# Substitutions in a minibinder against an E2 ubiquitin-conjugating enzyme

The target is an E2 ubiquitin-conjugating enzyme from Bilateria.

Target sequence: MSSTNSTSQSALLLKRQLQDLKRSPVEGFSAGLRGDVEDIYKWEVVVLGPPDTPYEGGVFRATLDFPVDYPQRPPKMRFTSKIWHPNIDINGNVCISILHEPGDDRYGYEKPEERWLPVHTVETILLSVISMLADPNYESPANVDAAKMLRENYPAFKKKVAECVRRTQEEI

Starting minibinder: ESEVTLIDALAELLAQLLRKLRRVERAARNSKNRREKRELRREARRVRRLIRAVIRLIRRAIRRQRRRRR

Predicted starting complex, target first:
């Protein structure tokens, strides 16, 4: 790492959190720096679809982009693999309350304690993503069509997800 | 792009799954509760499915890496 921010408190915290994840991984996740940029603020995550869910067998890729003032503000998480889910928009952005800044008017319906807090870590984010995948939530869908399909036509939802799963396997 | 990173990630995931399989299989052998034993065997089958899938993906990634180097 050779940036002007190499000694910042954010960078040191992220190095520690990456080390913690390597030592004690969140089951089903592999996290590392994006190799082409070698920047502690830009991570790549590989997620195994949990067993006994529609996502089983998928190998989904995602990025985490951290702000320079982490942990004051949350990172942005984006799936680069195609995935069909109520809380992941068509561009792959993960839209769950833990990743939303307090005071963002777009999410005024969320309670402040449900949003991002500086006590959160990459581990807590990944655990929230597991929960999201294992038990989809329709309260504030980022993908209205996926949420509607999940509620009204679960077989169609499963078929759409299975297509995503197969695609992750074939794209390797 | 990130083929080396992907192979490393898949290898890490495989190692996680192999450790989990050993733990689950040991627990199943040691369990005296029929229902618990059945549940652990089911879990072992799920883990084995994932292991096979990950091994296939590693092989595919290695083949793609070799093709690009030529």
């Amino acid at each position: 790492m050779s940036s002007t921010n190499s000694t910042s408190q954010s960078a040191l915290l992220l190095k520690r959190q990456l080390q913690d994840l390597k030592r004690s991984p969140v089951e089903g996740f592999s996290a590392g720096l994006r190799g082409d940029v070698e920047d502690i603020y830009k991570w790549e995550v590989v997620v195994l679809g949990p067993p006994d869910t529609p996502y089983e067998g998928g190998v989904f890729r995602a990025t985490l982009d951290f702000p320079v003032d982490y942990p004051q503000r949350p990172p942005k998480m984006r799936f680069t693999s195609k995935i069909w889910h109520p809380n992941i928009d068509i561009n792959g952005n993960v839209c769950i309350s833990i990743l939303h800044e307090p005071g963002d008017d777009r999410y005024g319906y969320e309670k402040p304690e449900e949003r991002w807090l500086p006590v959160h870590t990459v581990e807590t984010i990944l655990l929230s993503v597991i929960s999201m995948l294992a038990d989809p939530n329709y309260e504030s869908p980022a993908n209205v069509d996926a949420a509607k399909m999940l509620r009204e036509n679960y077989p169609a939802f499963k078929k759409k997800v299975a297509e995503c799963v197969r695609r992750t396997q074939e794209e390797i | 792009e990130s083929e080396v990173t992907l192979i490393d990630a898949l290898a890490e995931l495989l190692a996680q799954l192999l450790r989990k399989l050993r733990r689950v299989e040991r627990a199943a052998r040691n369990s005296k509760n029929r229902r618990e034993k059945r549940e652990l065997r089911r879990e072992a089958r799920r883990v084995r499915r994932l292991i096979r899938a990950v091994i296939r993906l590693i092989r595919r990634a290695i083949r793609r890496q070799r093709r690009r180097r030529r």

All structures and binding effects described here are computed predictions, and none has been measured.

1. The starting design is the current lead, and the first round applies T5S to its first helix, where Thr5 grazes the target's Leu33 and Glu44. The substitution is disfavored by the calculation and is dropped. The variant cannot be placed reliably on the target. Serine lacks threonine's methyl group, but such light contacts hardly explain the result.

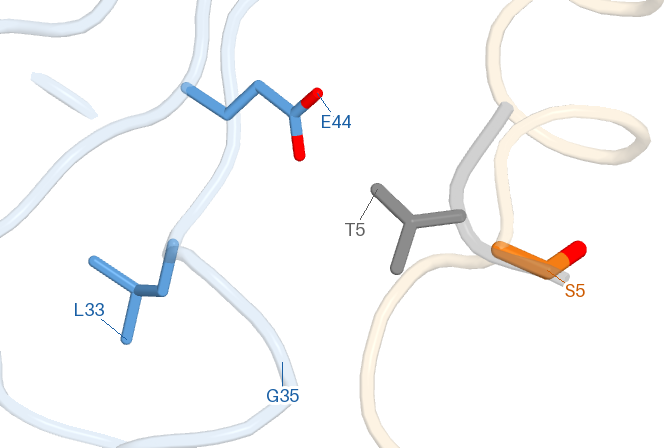
Close-up of T5S on the earlier design's pose, near Leu33 and Glu44, with the old side chain gray, the new one orange and target residues blue. Here and below, any dashes link polar atoms that lie close in one sampled model; a bond that most other predictions lack is treated as absent in the text.

2. A61F enlarges an alanine in the binder's second helix that just reaches the target's Ile172. The variant is a poorer predicted binder, so the current lead stands. No dependable binding arrangement emerges, possibly because there is too little room for a phenyl ring beside the end of the target chain.

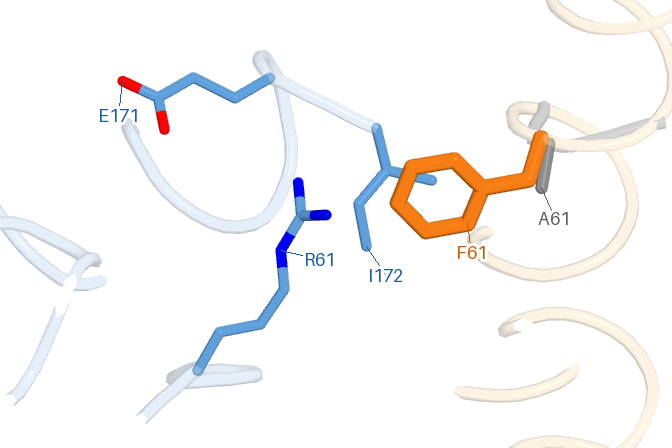
A61F on the earlier design's pose, with target residues Arg61, Glu171 and Ile172.

3. V47T adds a hydroxyl at a second-helix position that has no lasting contact with the target. It is predicted to be advantageous and enters the current lead. Thr47 also makes no lasting contact, while the binder's Glu43 now lies near the like-charged target Glu27. These contacts do not account for the gain.

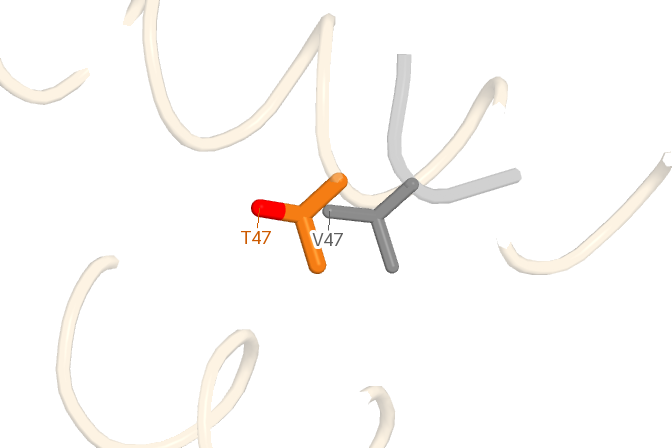
Close-up of V47T, with no target residue near enough to be drawn.

4. Q16L replaces a first-helix glutamine that rests against the target's Pro25 and hydrogen-bonds to the backbone of Gly28 and Phe29. The change is predicted to be strongly damaging and is discarded. The binder's position becomes uncertain. Leucine is similar in size but has no amide, so it probably leaves those backbone groups without a polar partner.

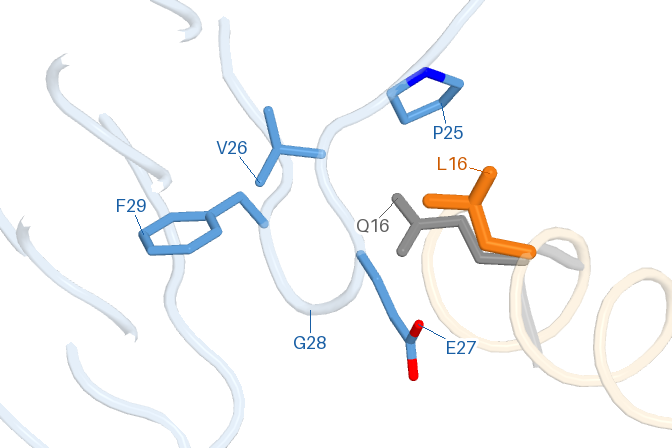
Q16L on the earlier design's pose, beside target residues Pro25 through Phe29.

5. Q16G/R19Y/L57H alters both helices. Gln16 bonds to the target backbone, Arg19 brushes the target's Pro25, and Leu57 lies against its Gln169 and Ile172. The combination is a much poorer predicted binder and is not kept. It yields no trustworthy model of the complex. Losing the Gln16 amide would fit round 4, but the other substitutions may also contribute.

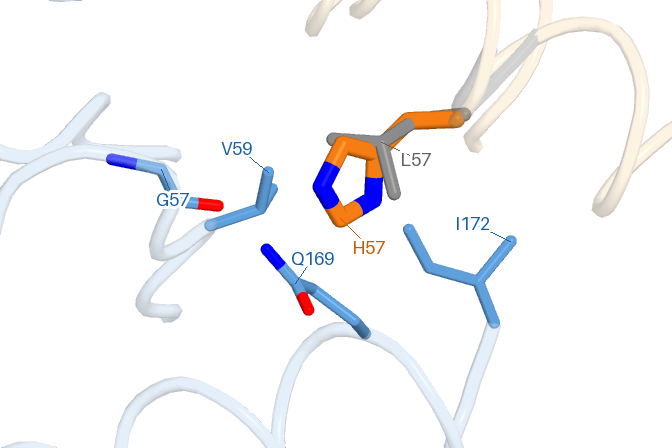
L57H on the earlier design's pose, with target residues Val59, Gln169 and Ile172.

6. R60P replaces a second-helix arginine that hydrogen-bonds to the backbone of the target's Gln169. This is predicted to be deleterious, and the current lead is retained. Pro60 has no persistent contact, and the target's Val59 exchanges the binder's Leu10 for Leu57 as a partner. Proline cannot donate a backbone hydrogen bond, so distortion of the helix is a likely cause.

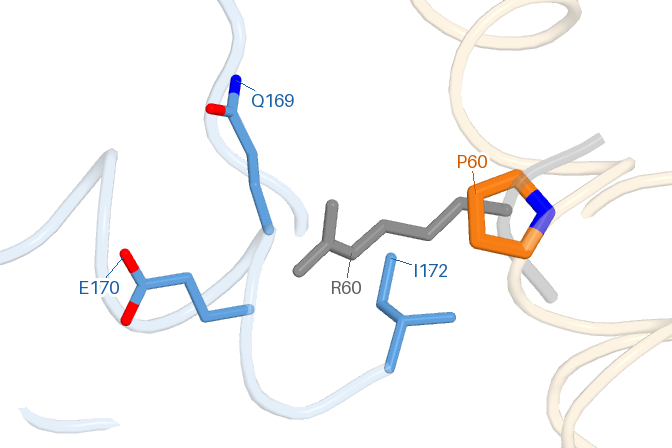
R60P with target residues Gln169, Glu170 and Ile172.

7. A53I puts a larger, branched side chain on the second helix, where Ala53 has no regular target partner. The calculation favors it, and it is carried forward. Ile53 reaches the target's Gln169, apparently filling space that alanine left empty. The first helix adjusts too: Leu13 and Leu17 gain contact with the target's Val46 and Leu48, respectively, and Ala9 forms a backbone hydrogen bond to Ser30. Contacts with the target's Pro25, Glu27 and Val59 recede.

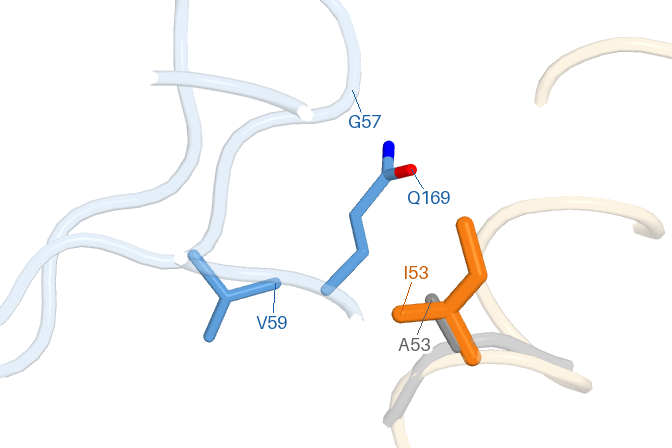
A53I, with the old binder laid onto the new pose, near target residues Gly57, Val59 and Gln169.

8. A9M lengthens the first-helix alanine that touches the target's Val46 and bonds through its backbone to Ser30. The variant is a better predicted binder and becomes the current lead. Met9 keeps the bond and spreads across the target's Ser30, Ala31, Glu44, Val45 and Val46, while the binder's Thr5 picks up Gly32. A flexible, nonpolar chain seems well suited to covering these strands.

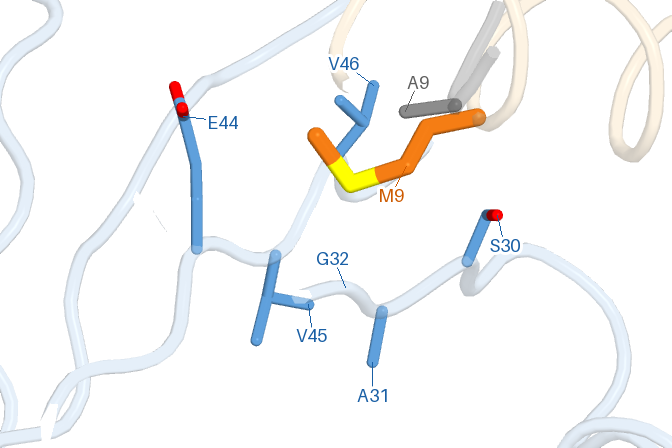
A9M with target residues Ser30 to Gly32 and Glu44 to Val46.

9. L13Y replaces a first-helix leucine nestled among the target's Gly28, Phe29, Ser30, Val46 and Leu48. The calculation strongly disfavors it, and Leu13 stays. The variant finds no convincing position on the target. Leucine probably fills this site already, leaving little space for a rigid ring and its hydroxyl.

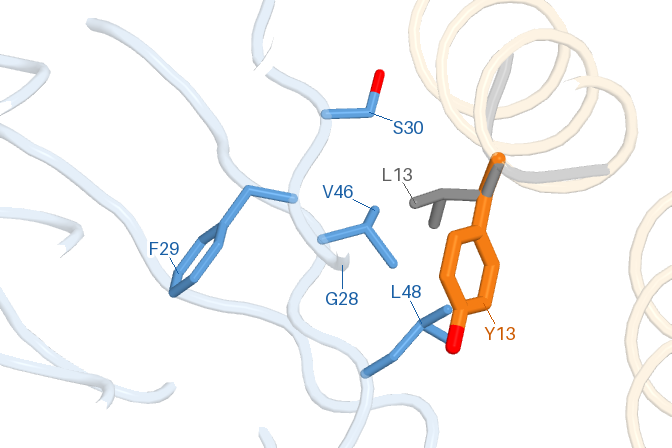
L13Y on the earlier design's pose, among target residues Gly28, Phe29, Ser30, Val46 and Leu48.

10. I53Y revisits the binder position that leans on the target's Gln169. It is predicted to be highly deleterious, so isoleucine remains. Tyr53 holds no lasting contact, and the binder loses the Met9 bond to Ser30 and the Thr5 contact with Gly32. New salt bridges to the target's Glu27 and Glu56 do not compensate. Together with round 7, this suggests room for a medium aliphatic group but a poor fit for tyrosine.

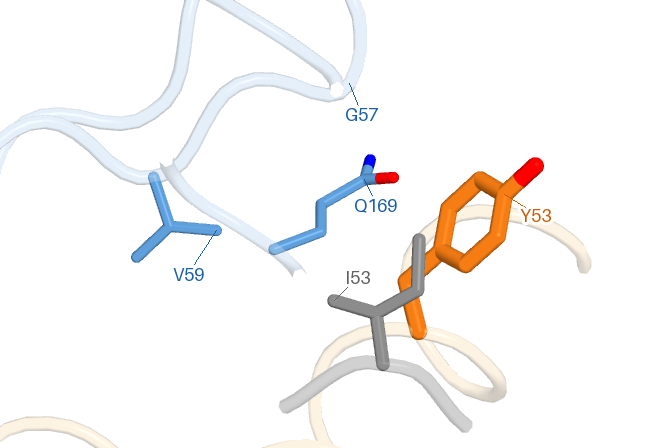
I53Y near target residues Gly57, Val59 and Gln169.

11. L10E introduces a charge on the first helix, where Leu10 only skims the target's Val46, Val59 and Ile172. The result is a poorer predicted binder, which is set aside. Glu10 finds no stable partner, and the binder's Leu6, Leu57 and Arg64 all lose hold of Ile172. A carboxylate in these nonpolar surroundings probably unsettles its neighbors.

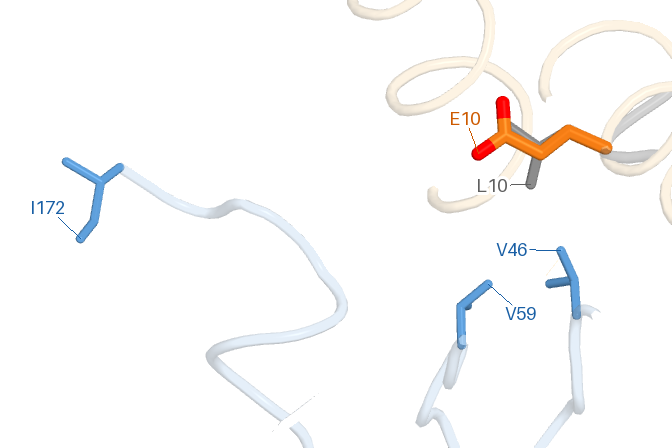
L10E with target residues Val46, Val59 and Ile172.

12. E1F/S2G/L17Q changes the binder's tip and first helix. Glu1 makes a backbone hydrogen bond with the target's Asp36, Ser2 touches Gly35, and Leu17 meets Leu48. The set is predicted to be neutral and is not adopted. Phe1 and Gly2 make no persistent contacts, while Gln17 still lies against Leu48. The tip contacts appear dispensable, although opposing effects could cancel.

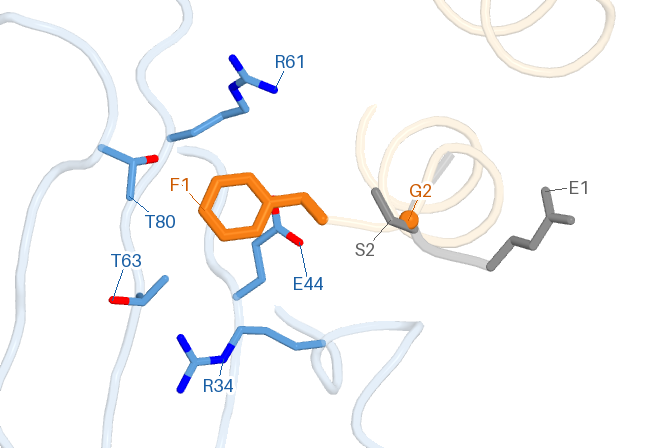
E1F and S2G, with the old binder laid onto the new pose, near target residues Arg34, Glu44 and Arg61.

13. T5L/E12D/L50M changes three contacting binder residues. Thr5 touches the target's Gly32 and bonds to the Leu33 backbone, Glu12 touches and hydrogen-bonds to Ser30, and Leu50 covers Leu48 and Gly57. The trio is predicted to be beneficial, and all three join the current lead. Leu5 gives up its hydrogen bond but touches Gly32 and Arg34, while Asp12 and Met50 keep their predecessors' partners. The binder's Gln16 regains Pro25, Lys20 forms a salt bridge with Glu27, and Leu57 meets Gln169. The overall fit may be closer, but no single substitution can be credited.

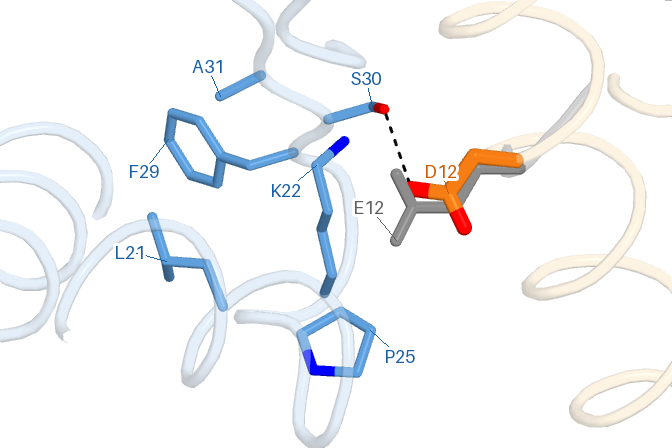
E12D with target residues including Lys22, Phe29 and Ser30.

14. R46Q removes a second-helix charge that forms salt bridges with the target's Asp52 and Glu56. It is predicted to be tolerated, without a gain, so the current lead keeps Arg46. Gln46 hydrogen-bonds to both acids, and the binder's Arg42 and Arg49 take over the salt bridges. These nearby arginines probably make any one charge replaceable.

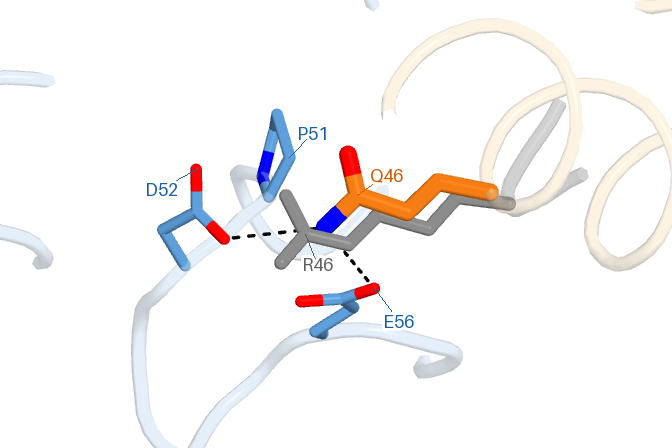
R46Q beside target residues Pro51, Asp52 and Glu56.

15. V4P/R35A/R46Q combines the same change to the salt-bridging Arg46 with substitutions at the binder's Val4 and Arg35, neither of which regularly touches the target. Predicted binding is essentially unchanged, as is the current lead. Pro4 and Ala35 stay off the interface, Gln46 bonds to the target's Asp52 and touches Glu56, and Arg49 again pairs with Glu56. Proline is probably easier to accommodate in a helix's first turn than at position 60.

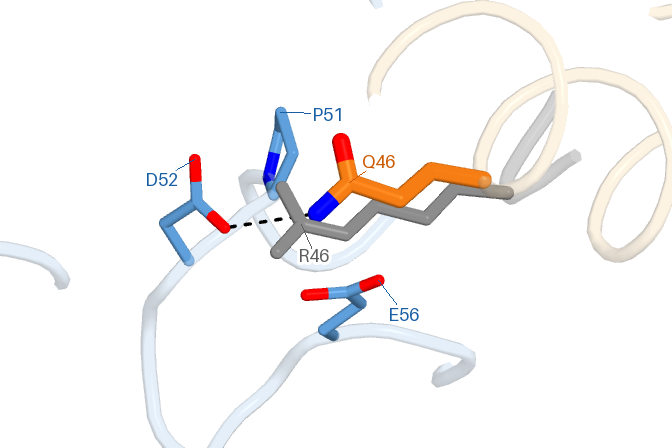
R46Q, from the triple variant, with target residues Pro51, Asp52 and Glu56.

16. S31A/R41E/R60M alters two binder residues without lasting contacts, along with Arg60, which now touches the target's Glu170 and bonds to its backbone. The predicted effect is neutral, and none is carried forward. Ala31 and Glu41 remain out of contact, Met60 only grazes Glu170 and Ile172, and the binder's Arg56 bonds to the Gln169 backbone. This supports the idea that the penalty in round 6 owes more to proline than to losing arginine.

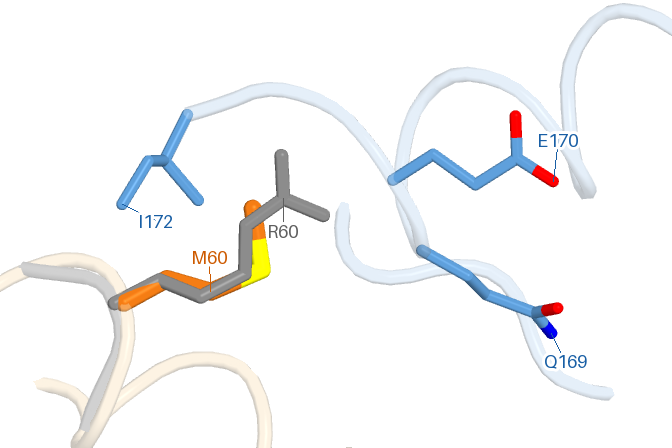
R60M with target residues Gln169, Glu170 and Ile172.

17. M9I/R49T/L57F acts on both helices. Met9 covers the target's strands around Ser30 and Val46, Arg49 brushes Gln169, and Leu57 contacts Val59, Gln169 and Ile172. The combination is predicted to be severely damaging and is rejected. Ile9 touches Gly32 instead of Val45, Thr49 has no lasting contact, and Phe57 trades Ile172 for Thr168. Branching at position 9 or bulk at 57 could spoil the fit, but the effects cannot be separated.

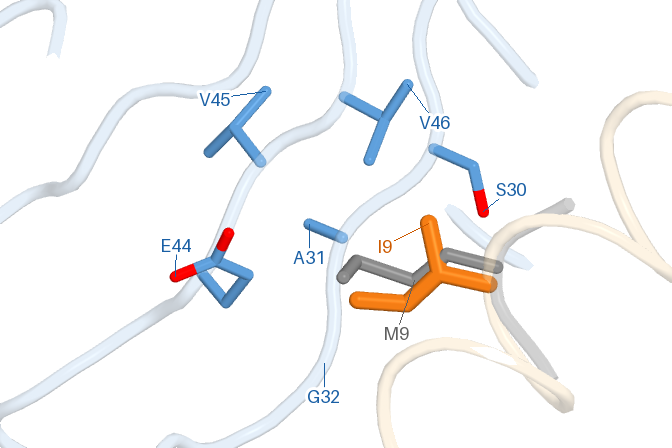
M9I with target residues Ser30 to Gly32 and Glu44 to Val46.

The best design overall comes from round 13 and carries T5L/A9M/E12D/V47T/L50M/A53I. It is a far better predicted binder than the starting design, and its interface is modelled with confidence.

Final minibinder: ESEVLLIDMLADLLAQLLRKLRRVERAARNSKNRREKRELRREARRTRRMIRIVIRLIRRAIRRQRRRRR

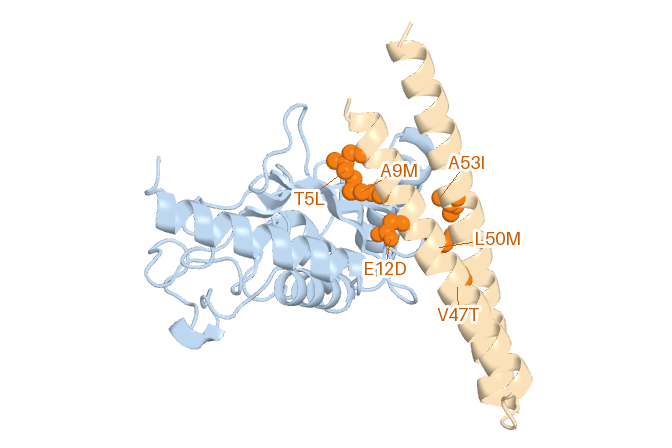
The whole final complex, with the target pale blue, the binder pale orange and side chains that differ from the start as orange spheres.

For this target, the predictions favor nonpolar, non-aromatic side chains over the strands bearing Ser30, Val46 and Leu48. On the binder, that means a long, flexible methionine at 9 and leucines at 10 and 13, supported by Leu5 and Met50. On the second helix, Ile53 and Leu57 supply medium aliphatic groups facing the target's Gln169, with Leu57 also reaching Val59 and Ile172. Threonine is favored over valine at 47 for reasons that remain unclear.

Among the binder's polar residues, Gln16 appears especially important, probably because its amide satisfies the target backbone at Gly28 and Phe29. Asp12 bonds to the target's Ser30, while Lys20 and Arg46 pair with acidic loops, although glutamine can stand in at 46. The calculations disfavor tyrosine at 13 or 53, phenylalanine at 61, glutamate at 10, leucine at 16, serine at 5 and proline at 60. Rings at 57 also call for caution, though they appear only alongside other substitutions.